How does a binder cover exposed hydrophobic side chains when charged ones sit right beside them? That is the problem posed by this site on an ATP-binding protein, where helices present phenylalanine, leucine and methionine alongside lysine and glutamate. The binder here is a nanobody, and all the structures and outcomes that follow are model predictions, not experimental measurements.

The target sequence: MSEKLVIRKEATLEELDSILDAVEDFGEREDWPPAVLFKAKLAIEEMGINVAKHGRVDKAPHIEITVTSDPDALTIGIEDDGRPFDPLHDAPPPDLTSPIEDRPIGGLGIHFVREMMDEMTYRHEDGKNCLALTLNRVE

The starting nanobody: QVQLQESGGGLVQAGGSLRLSCAASGSVSPDAFRGWYRQAPGKQREFVAISREGITYYAGSVKGRFTISRDNAKNTVYLQMNSLEPEDTAVYYCNVIGPEDLYWGQGTQVTVSA

Here is the predicted structure of the unmutated complex.
Amino acid sequence: MSEKLVIRKEATLEELDSILDAVEDFGEREDWPPAVLFKAKLAIEEMGINVAKHGRVDKAPHIEITVTSDPDALTIGIEDDGRPFDPLHDAPPPDLTSPIEDRPIGGLGIHFVREMMDEMTYRHEDGKNCLALTLNRVE
Amino acid sequence: QVQLQESGGGLVQAGGSLRLSCAASGSVSPDAFRGWYRQAPGKQREFVAISREGITYYAGSVKGRFTISRDNAKNTVYLQMNSLEPEDTAVYYCNVIGPEDLYWGQGTQVTVSA
């Protein structure tokens, strides 16, 4: 049976904390494996920070996070109405020999998220950035 | 089951260096994520460095000062910490992130005096 969590907020760092708390509660109710919960929260945090930092100049963009929990996988949808930004193609490539630039999970943190996800796709539709992330749950 | 044992923490003056080690007991896939996090008193645990299959990522606050490396023959991951600052004072935890399993070490204290 598929279960779904939908969260709609302004993309601020304070609202992101509440989003992460809700995701943790949902993952615990759904009995997600610890690594899956950790990866999901990390991905949502990194992408949420990007939306907050790369959104509109005049106000925080709106962000909608949809988490669909199935026995075999979870799917995370992240939509925002900020400036177009494709994290798969607009982020700098990873540097295999040097430290990452200036953030705890910064712009190269997007590449870290790509390494942790089983799938990651992006589209821009109807003025929204639409990112889809998948974590398989079978070892 | 994987168990992780950190070592190498201690007291060091600002500007000094330490090398942390994280030995794993049990089978760890070569393609698992292995990393370092830290937690200062009263703060949330924060990312420091992580490695997987030759790809490394670092927190911005440690860029150019810390280096993660791996010795697969010893099943051990290292964190070389140079140019240490008082703000680096924390308990450092290593971890292993598999497809479903997440393992943490017990932590090792690093204290950097002014």

Numbering runs sequentially along each chain, without an antibody scheme. At the start, the nanobody's Y37, I97, L102 and W104 gather around target F38, while its F47, I50 and Y57 meet target F112. A script makes each candidate by replacing residues in the best design so far, the incumbent.

## Candidate 1: N95R

Taken alone, the N95R variant may well bind far less tightly than the starting design. N95, in CDR3, has no stable contact with the target, yet with arginine there the model cannot place the nanobody reliably. No lost contact explains this, though a long, charged side chain may be hard to accommodate near target F38. N95 stays.

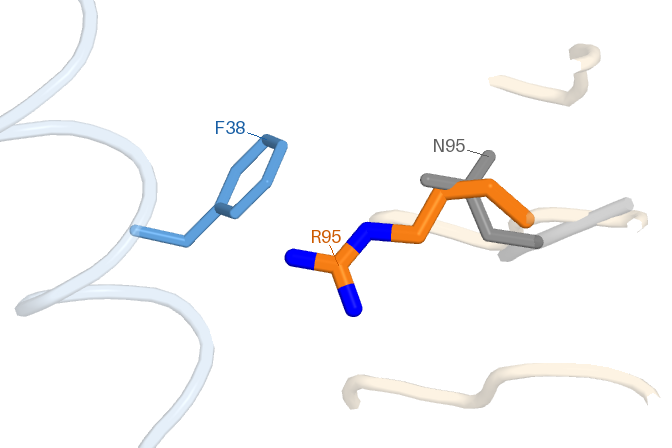
N95R overlaid on the earlier pose near target F38, with the old side chain in gray, the new one in orange and the target in blue. Each close-up shows one of several predicted models, with close polar atoms joined by dashes; some don't hold up in repeat predictions, and the text doesn't count them.

## Candidate 2: I55F

From what the model says, I55F likely enhances binding. The isoleucine at this CDR2 position makes no consistent contact, whereas phenylalanine lies against target H111, F112 and E115. Nearby, the nanobody's F47 and Y57 pick up target L108, and Y57 lets go of target H111.

The larger, flat ring plausibly reaches a helical surface that isoleucine leaves uncovered. This candidate becomes the incumbent.

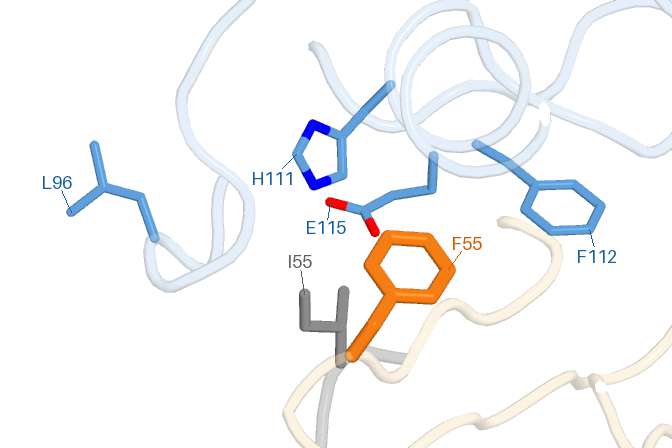
I55F with target L96, H111, F112 and E115.

## Candidate 3: I97K

Relative to the incumbent, I97K probably binds far worse. In CDR3, I97 rests against target F38 and K39, and the lysine variant has no convincing bound arrangement. A likely reason is that it trades a hydrophobic partner for the target's ring for a positive charge next to the target's own lysine. I97 is kept.

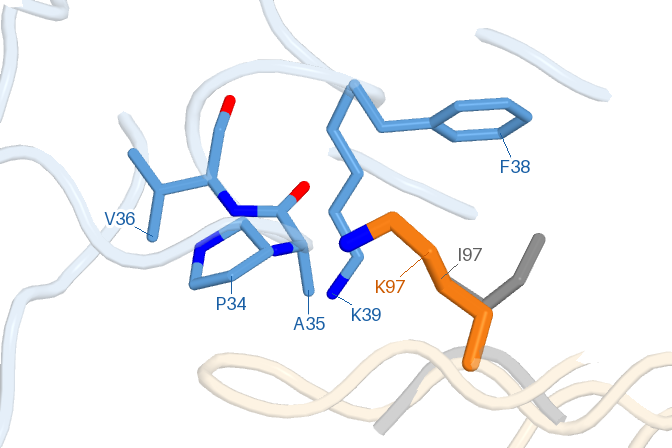
I97K overlaid on the earlier pose, with target P34, A35, V36, F38 and K39.

## Candidate 4: F33Y and F55Y

The variant carrying F33Y and F55Y may well bind much less tightly than the incumbent. F33, in CDR1, contacts target F112, E115 and M116, and F55 covers an overlapping patch. With tyrosine at both positions, the predicted complex becomes uncertain.

Each replacement adds only a hydroxyl, but burying one without a hydrogen-bond partner is costly. That could be happening at either position or both. Neither replacement is kept.

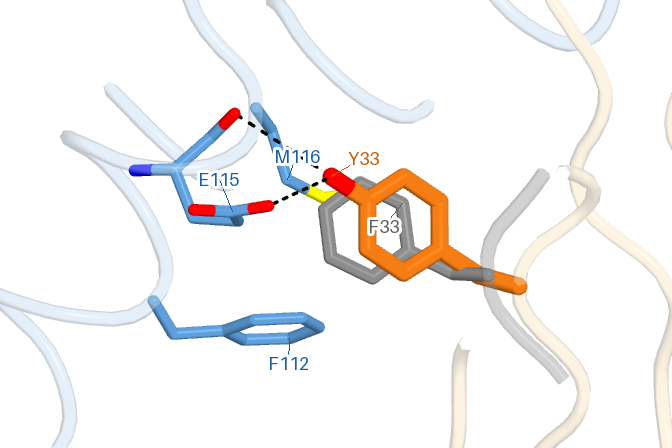
F33Y with target F112, E115 and M116.

## Candidate 5: F33K

The model suggests that F33K sharply diminishes binding. It removes the ring that lies against target F112, E115 and M116, and no dependable pose remains. Lysine could in principle pair with that glutamate, but a flexible, charged chain seems a poor substitute for broad nonpolar contact. The incumbent stands.

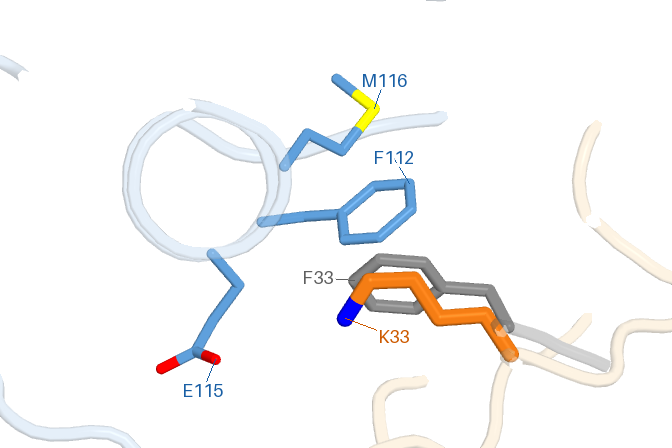
F33K overlaid on the earlier pose, with target F112, E115 and M116.

## Candidate 6: R52Q and F55I

Compared with the incumbent, the R52Q and F55I pair is predicted to bind worse. R52, in CDR2, forms a salt bridge with target E115, which neutral glutamine only grazes. Returning position 55 to isoleucine gives up the ring's contacts with target H111, F112 and E115. The pose also shifts, and the nanobody's Y57 trades target L108 for H111.

Undoing I55F presumably accounts for some of the loss, so the salt bridge's own worth is unresolved. Both replacements are dropped.

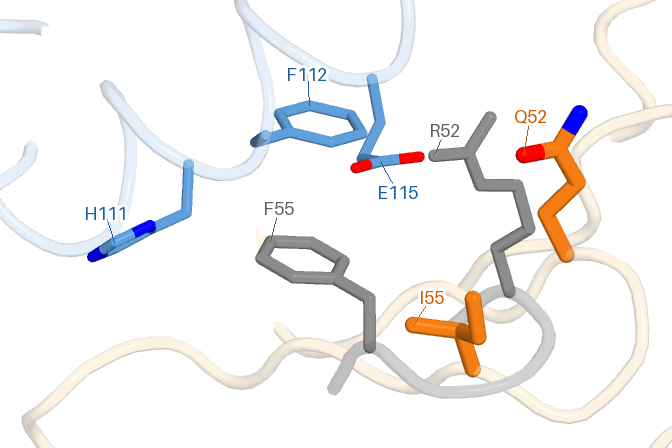
R52Q and F55I with target H111, F112 and E115.

## Candidate 7: E100V

On its own, E100V is expected to bind more tightly than the incumbent. E100, in CDR3, touches target P33 and shares a backbone-to-backbone hydrogen bond with target A35, but its negative charge sits close to target E139. Valine keeps both interactions and adds contact with target V138. Elsewhere, target F112 gains the nanobody's F47 as a partner and loses its F33.

Relief of charge repulsion and a better nonpolar fit may both contribute. V100 joins F55 in the new incumbent.

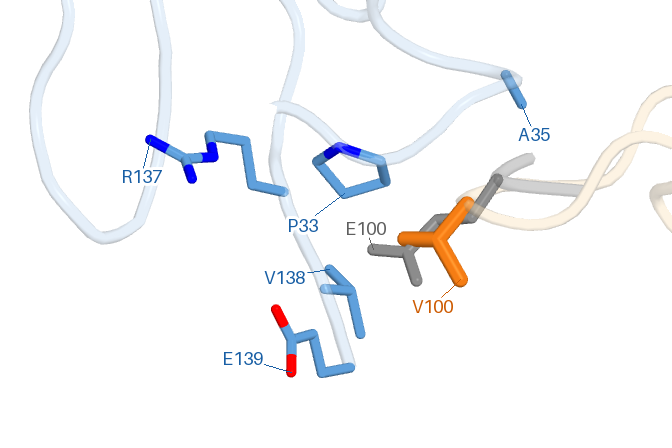
E100V with target P33, A35, R137, V138 and E139.

## Candidate 8: G98A

According to the model, G98A likely has little effect on binding. The backbone of G98, in CDR3, hydrogen-bonds to target K39, while alanine loses that bond and only brushes target A35 and K39. Meanwhile, the nanobody's F55 regains contact with target H111, and its I97 with target K39, which may offset the loss. With no clear gain, G98 stays.

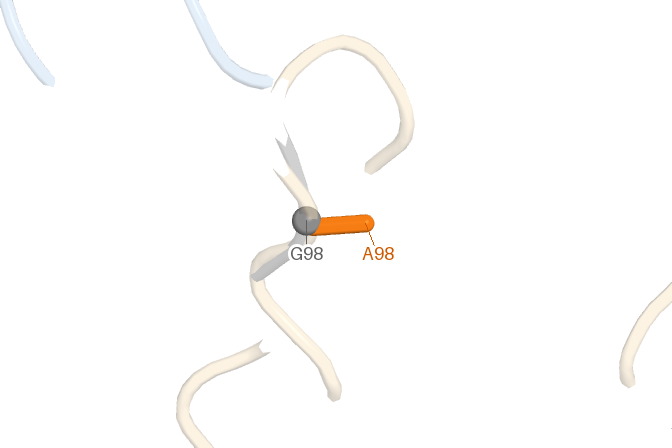
G98A, with no target residue close enough to be drawn.

## Candidate 9: Y57R

Relative to the incumbent, Y57R is predicted to bind about the same. Y57, in CDR2, now hydrogen-bonds to the backbone of target L108 and G109 and leans on target L108, H111 and F112. Arginine retains only the H111 contact, and the nanobody's F55 also picks up that histidine.

So much contact disappears at so little cost that the tyrosine's interactions appear replaceable. The incumbent is unchanged.

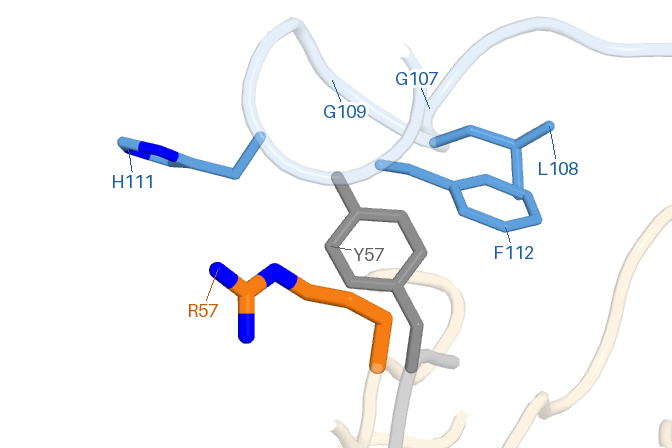
Y57R with target G107, L108, G109, H111 and F112.

## Candidate 10: Y57F

In the model, the Y57F variant may well bind far less tightly than the incumbent. Phenylalanine keeps the ring but lacks the hydroxyl for bonding to the backbone of target L108 and G109, and the nanobody's placement becomes unreliable.

It is tempting to blame the missing hydrogen bonds, but arginine also loses them without a clear penalty. The contacts alone do not explain the difference, and the replacement is discarded.

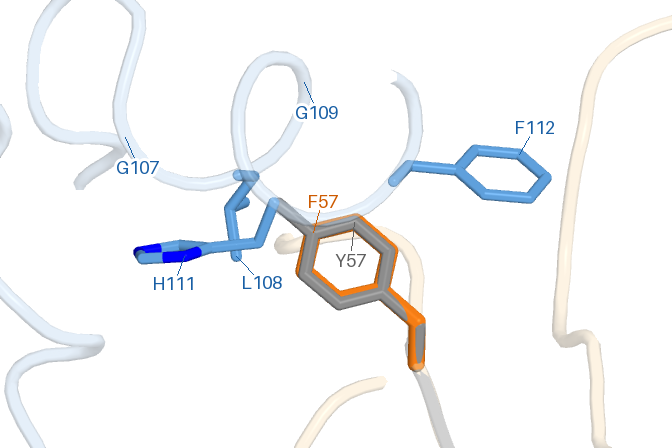
Y57F overlaid on the earlier pose, with target G107, L108, G109, H111 and F112.

## Candidate 11: Y57L

From what the model says, Y57L likely diminishes binding greatly. Leucine offers neither tyrosine's hydrogen bonding nor its flat face against target H111 and F112, and no trustworthy complex emerges. Since arginine is tolerated, the cause remains unclear, though hydrophobicity alone is evidently not enough here. Y57L is not kept.

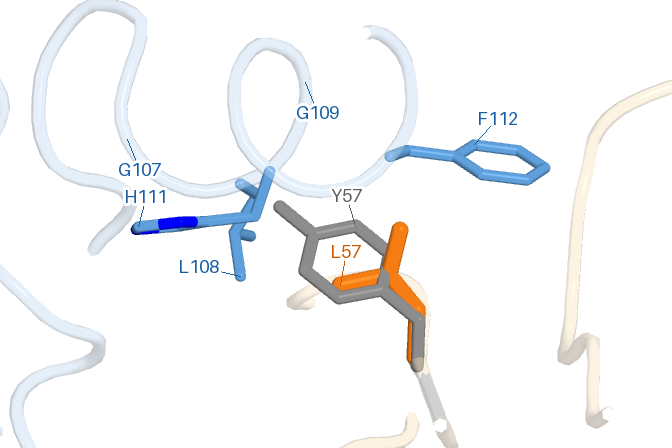
Y57L overlaid on the earlier pose, with target G107, L108, G109, H111 and F112.

## Candidate 12: F33S and L102E

Against the incumbent, F33S with L102E is predicted to bind far worse. F33 covers target E115 and M116, while L102, in CDR3, nestles against target P34, A35 and F38. With both replaced, the model cannot settle on a binding mode.

Serine is probably too small to fill the ring's space, and glutamate brings charge to a nonpolar patch. Either could be responsible, and both are dropped.

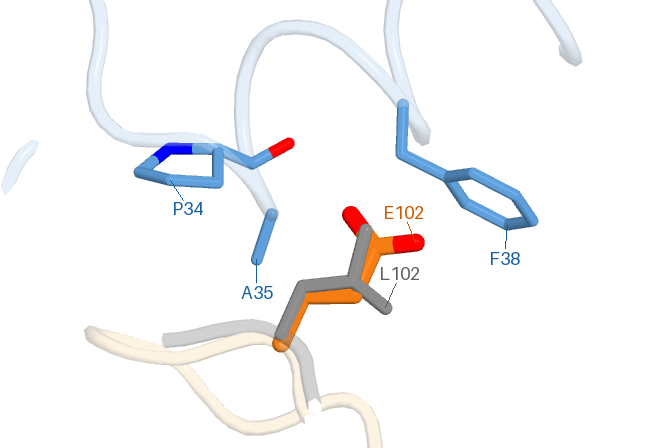
L102E overlaid on the earlier pose, with target P34, A35 and F38.

## Candidate 13: D101I

Taken alone, D101I is expected to bind much less tightly than the incumbent. D101 only skims target A35, yet isoleucine there leaves the whole pose in doubt. So faint a contact does not explain the result. Aspartate may help shape CDR3 or simply suit a position facing water, and it stays.

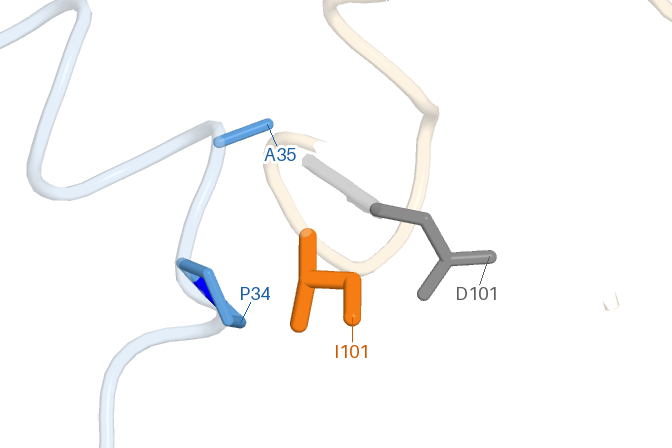
D101I overlaid on the earlier pose, with target P34 and A35.

## Candidate 14: G98W

The model indicates that G98W likely diminishes binding. The backbone hydrogen bond to target K39 disappears, and tryptophan, for all its size, makes only glancing contact with target A35 and K39. Alanine loses the same bond at no clear cost, so the likelier problem is fitting a bulky side chain into this loop. G98 is retained.

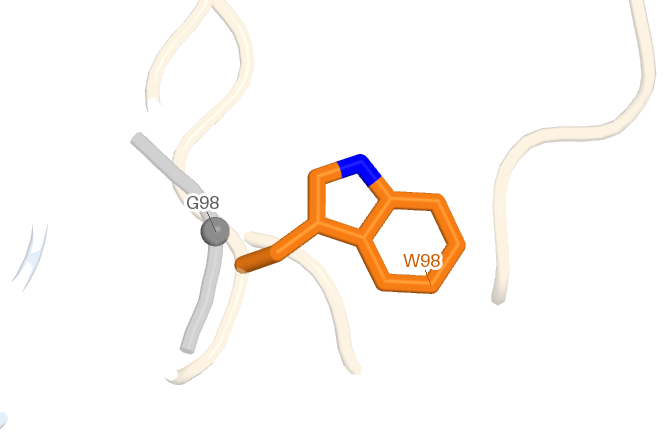
G98W, with no target residue near enough to be shown.

## Candidate 15: I50Q and Y57V

Relative to the incumbent, I50Q with Y57V is predicted to bind better. In CDR2, Q50 sits against target F112, as isoleucine does before it. V57 also touches F112, but gives up tyrosine's hydrogen bonds to the target backbone and its contacts with target L108 and H111. Elsewhere, the nanobody's F55 regains target H111 and its I97 regains target K39.

A smaller residue at 57 may let its neighbors settle more comfortably. However, the same contacts return with G98A without a clear benefit, and neither replacement is tested alone. Both are carried forward.

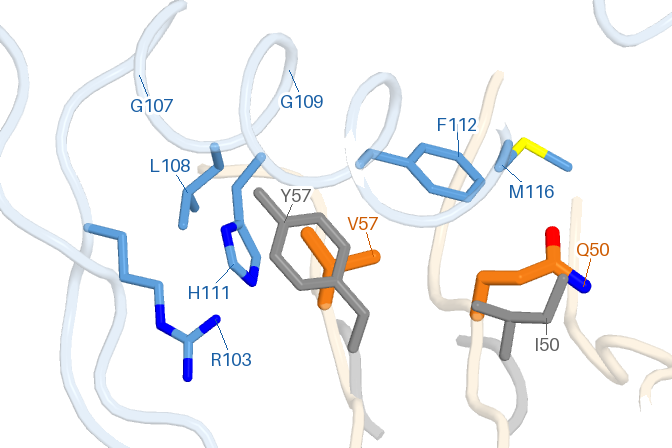
I50Q and Y57V with target R103, G107, L108, G109, H111, F112 and M116.

## What the target wants

The best design combines I50Q, I55F, Y57V and E100V. It is predicted to bind far better than the starting nanobody, and its interface is modelled with confidence.

The final sequence: QVQLQESGGGLVQAGGSLRLSCAASGSVSPDAFRGWYRQAPGKQREFVAQSREGFTVYAGSVKGRFTISRDNAKNTVYLQMNSLEPEDTAVYYCNVIGPVDLYWGQGTQVTVSA

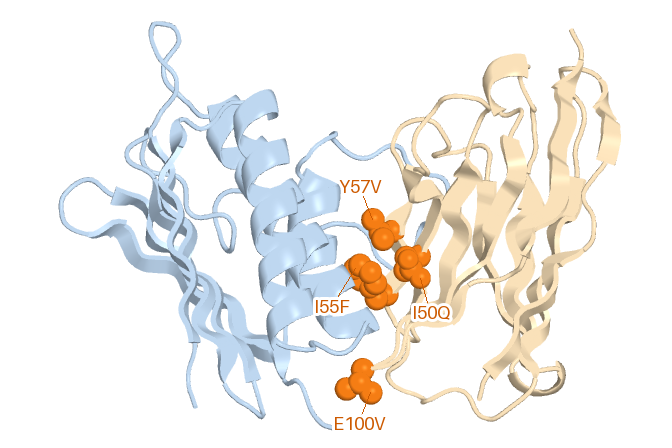
The whole final complex, with the target in pale blue, the nanobody in pale orange and the side chains that differ from the start as orange spheres.

The predictions favor largely nonpolar cover for both of the target's aromatic patches. Around target F38, that comes from the nanobody's Y37, I97 and L102, with a valine at 100 that keeps the backbone bond to target A35 and avoids a like charge beside target E139. Along target H111 to M116, they favor phenylalanines at nanobody positions 33 and 55, accompanied by F47 on target F112 and R52 paired with target E115. Nanobody positions 50 and 57 are best treated as a pair, since glutamine with valine is favored while phenylalanine or leucine at 57 alone fares poorly.

The predictions argue against lysine at nanobody positions 33 or 97, tyrosines at 33 and 55 together, serine at 33 combined with glutamate at 102, and bulk at 98. They also favor keeping N95 and D101, where the replacements tried are costly even though the original residues make little or no contact with the target.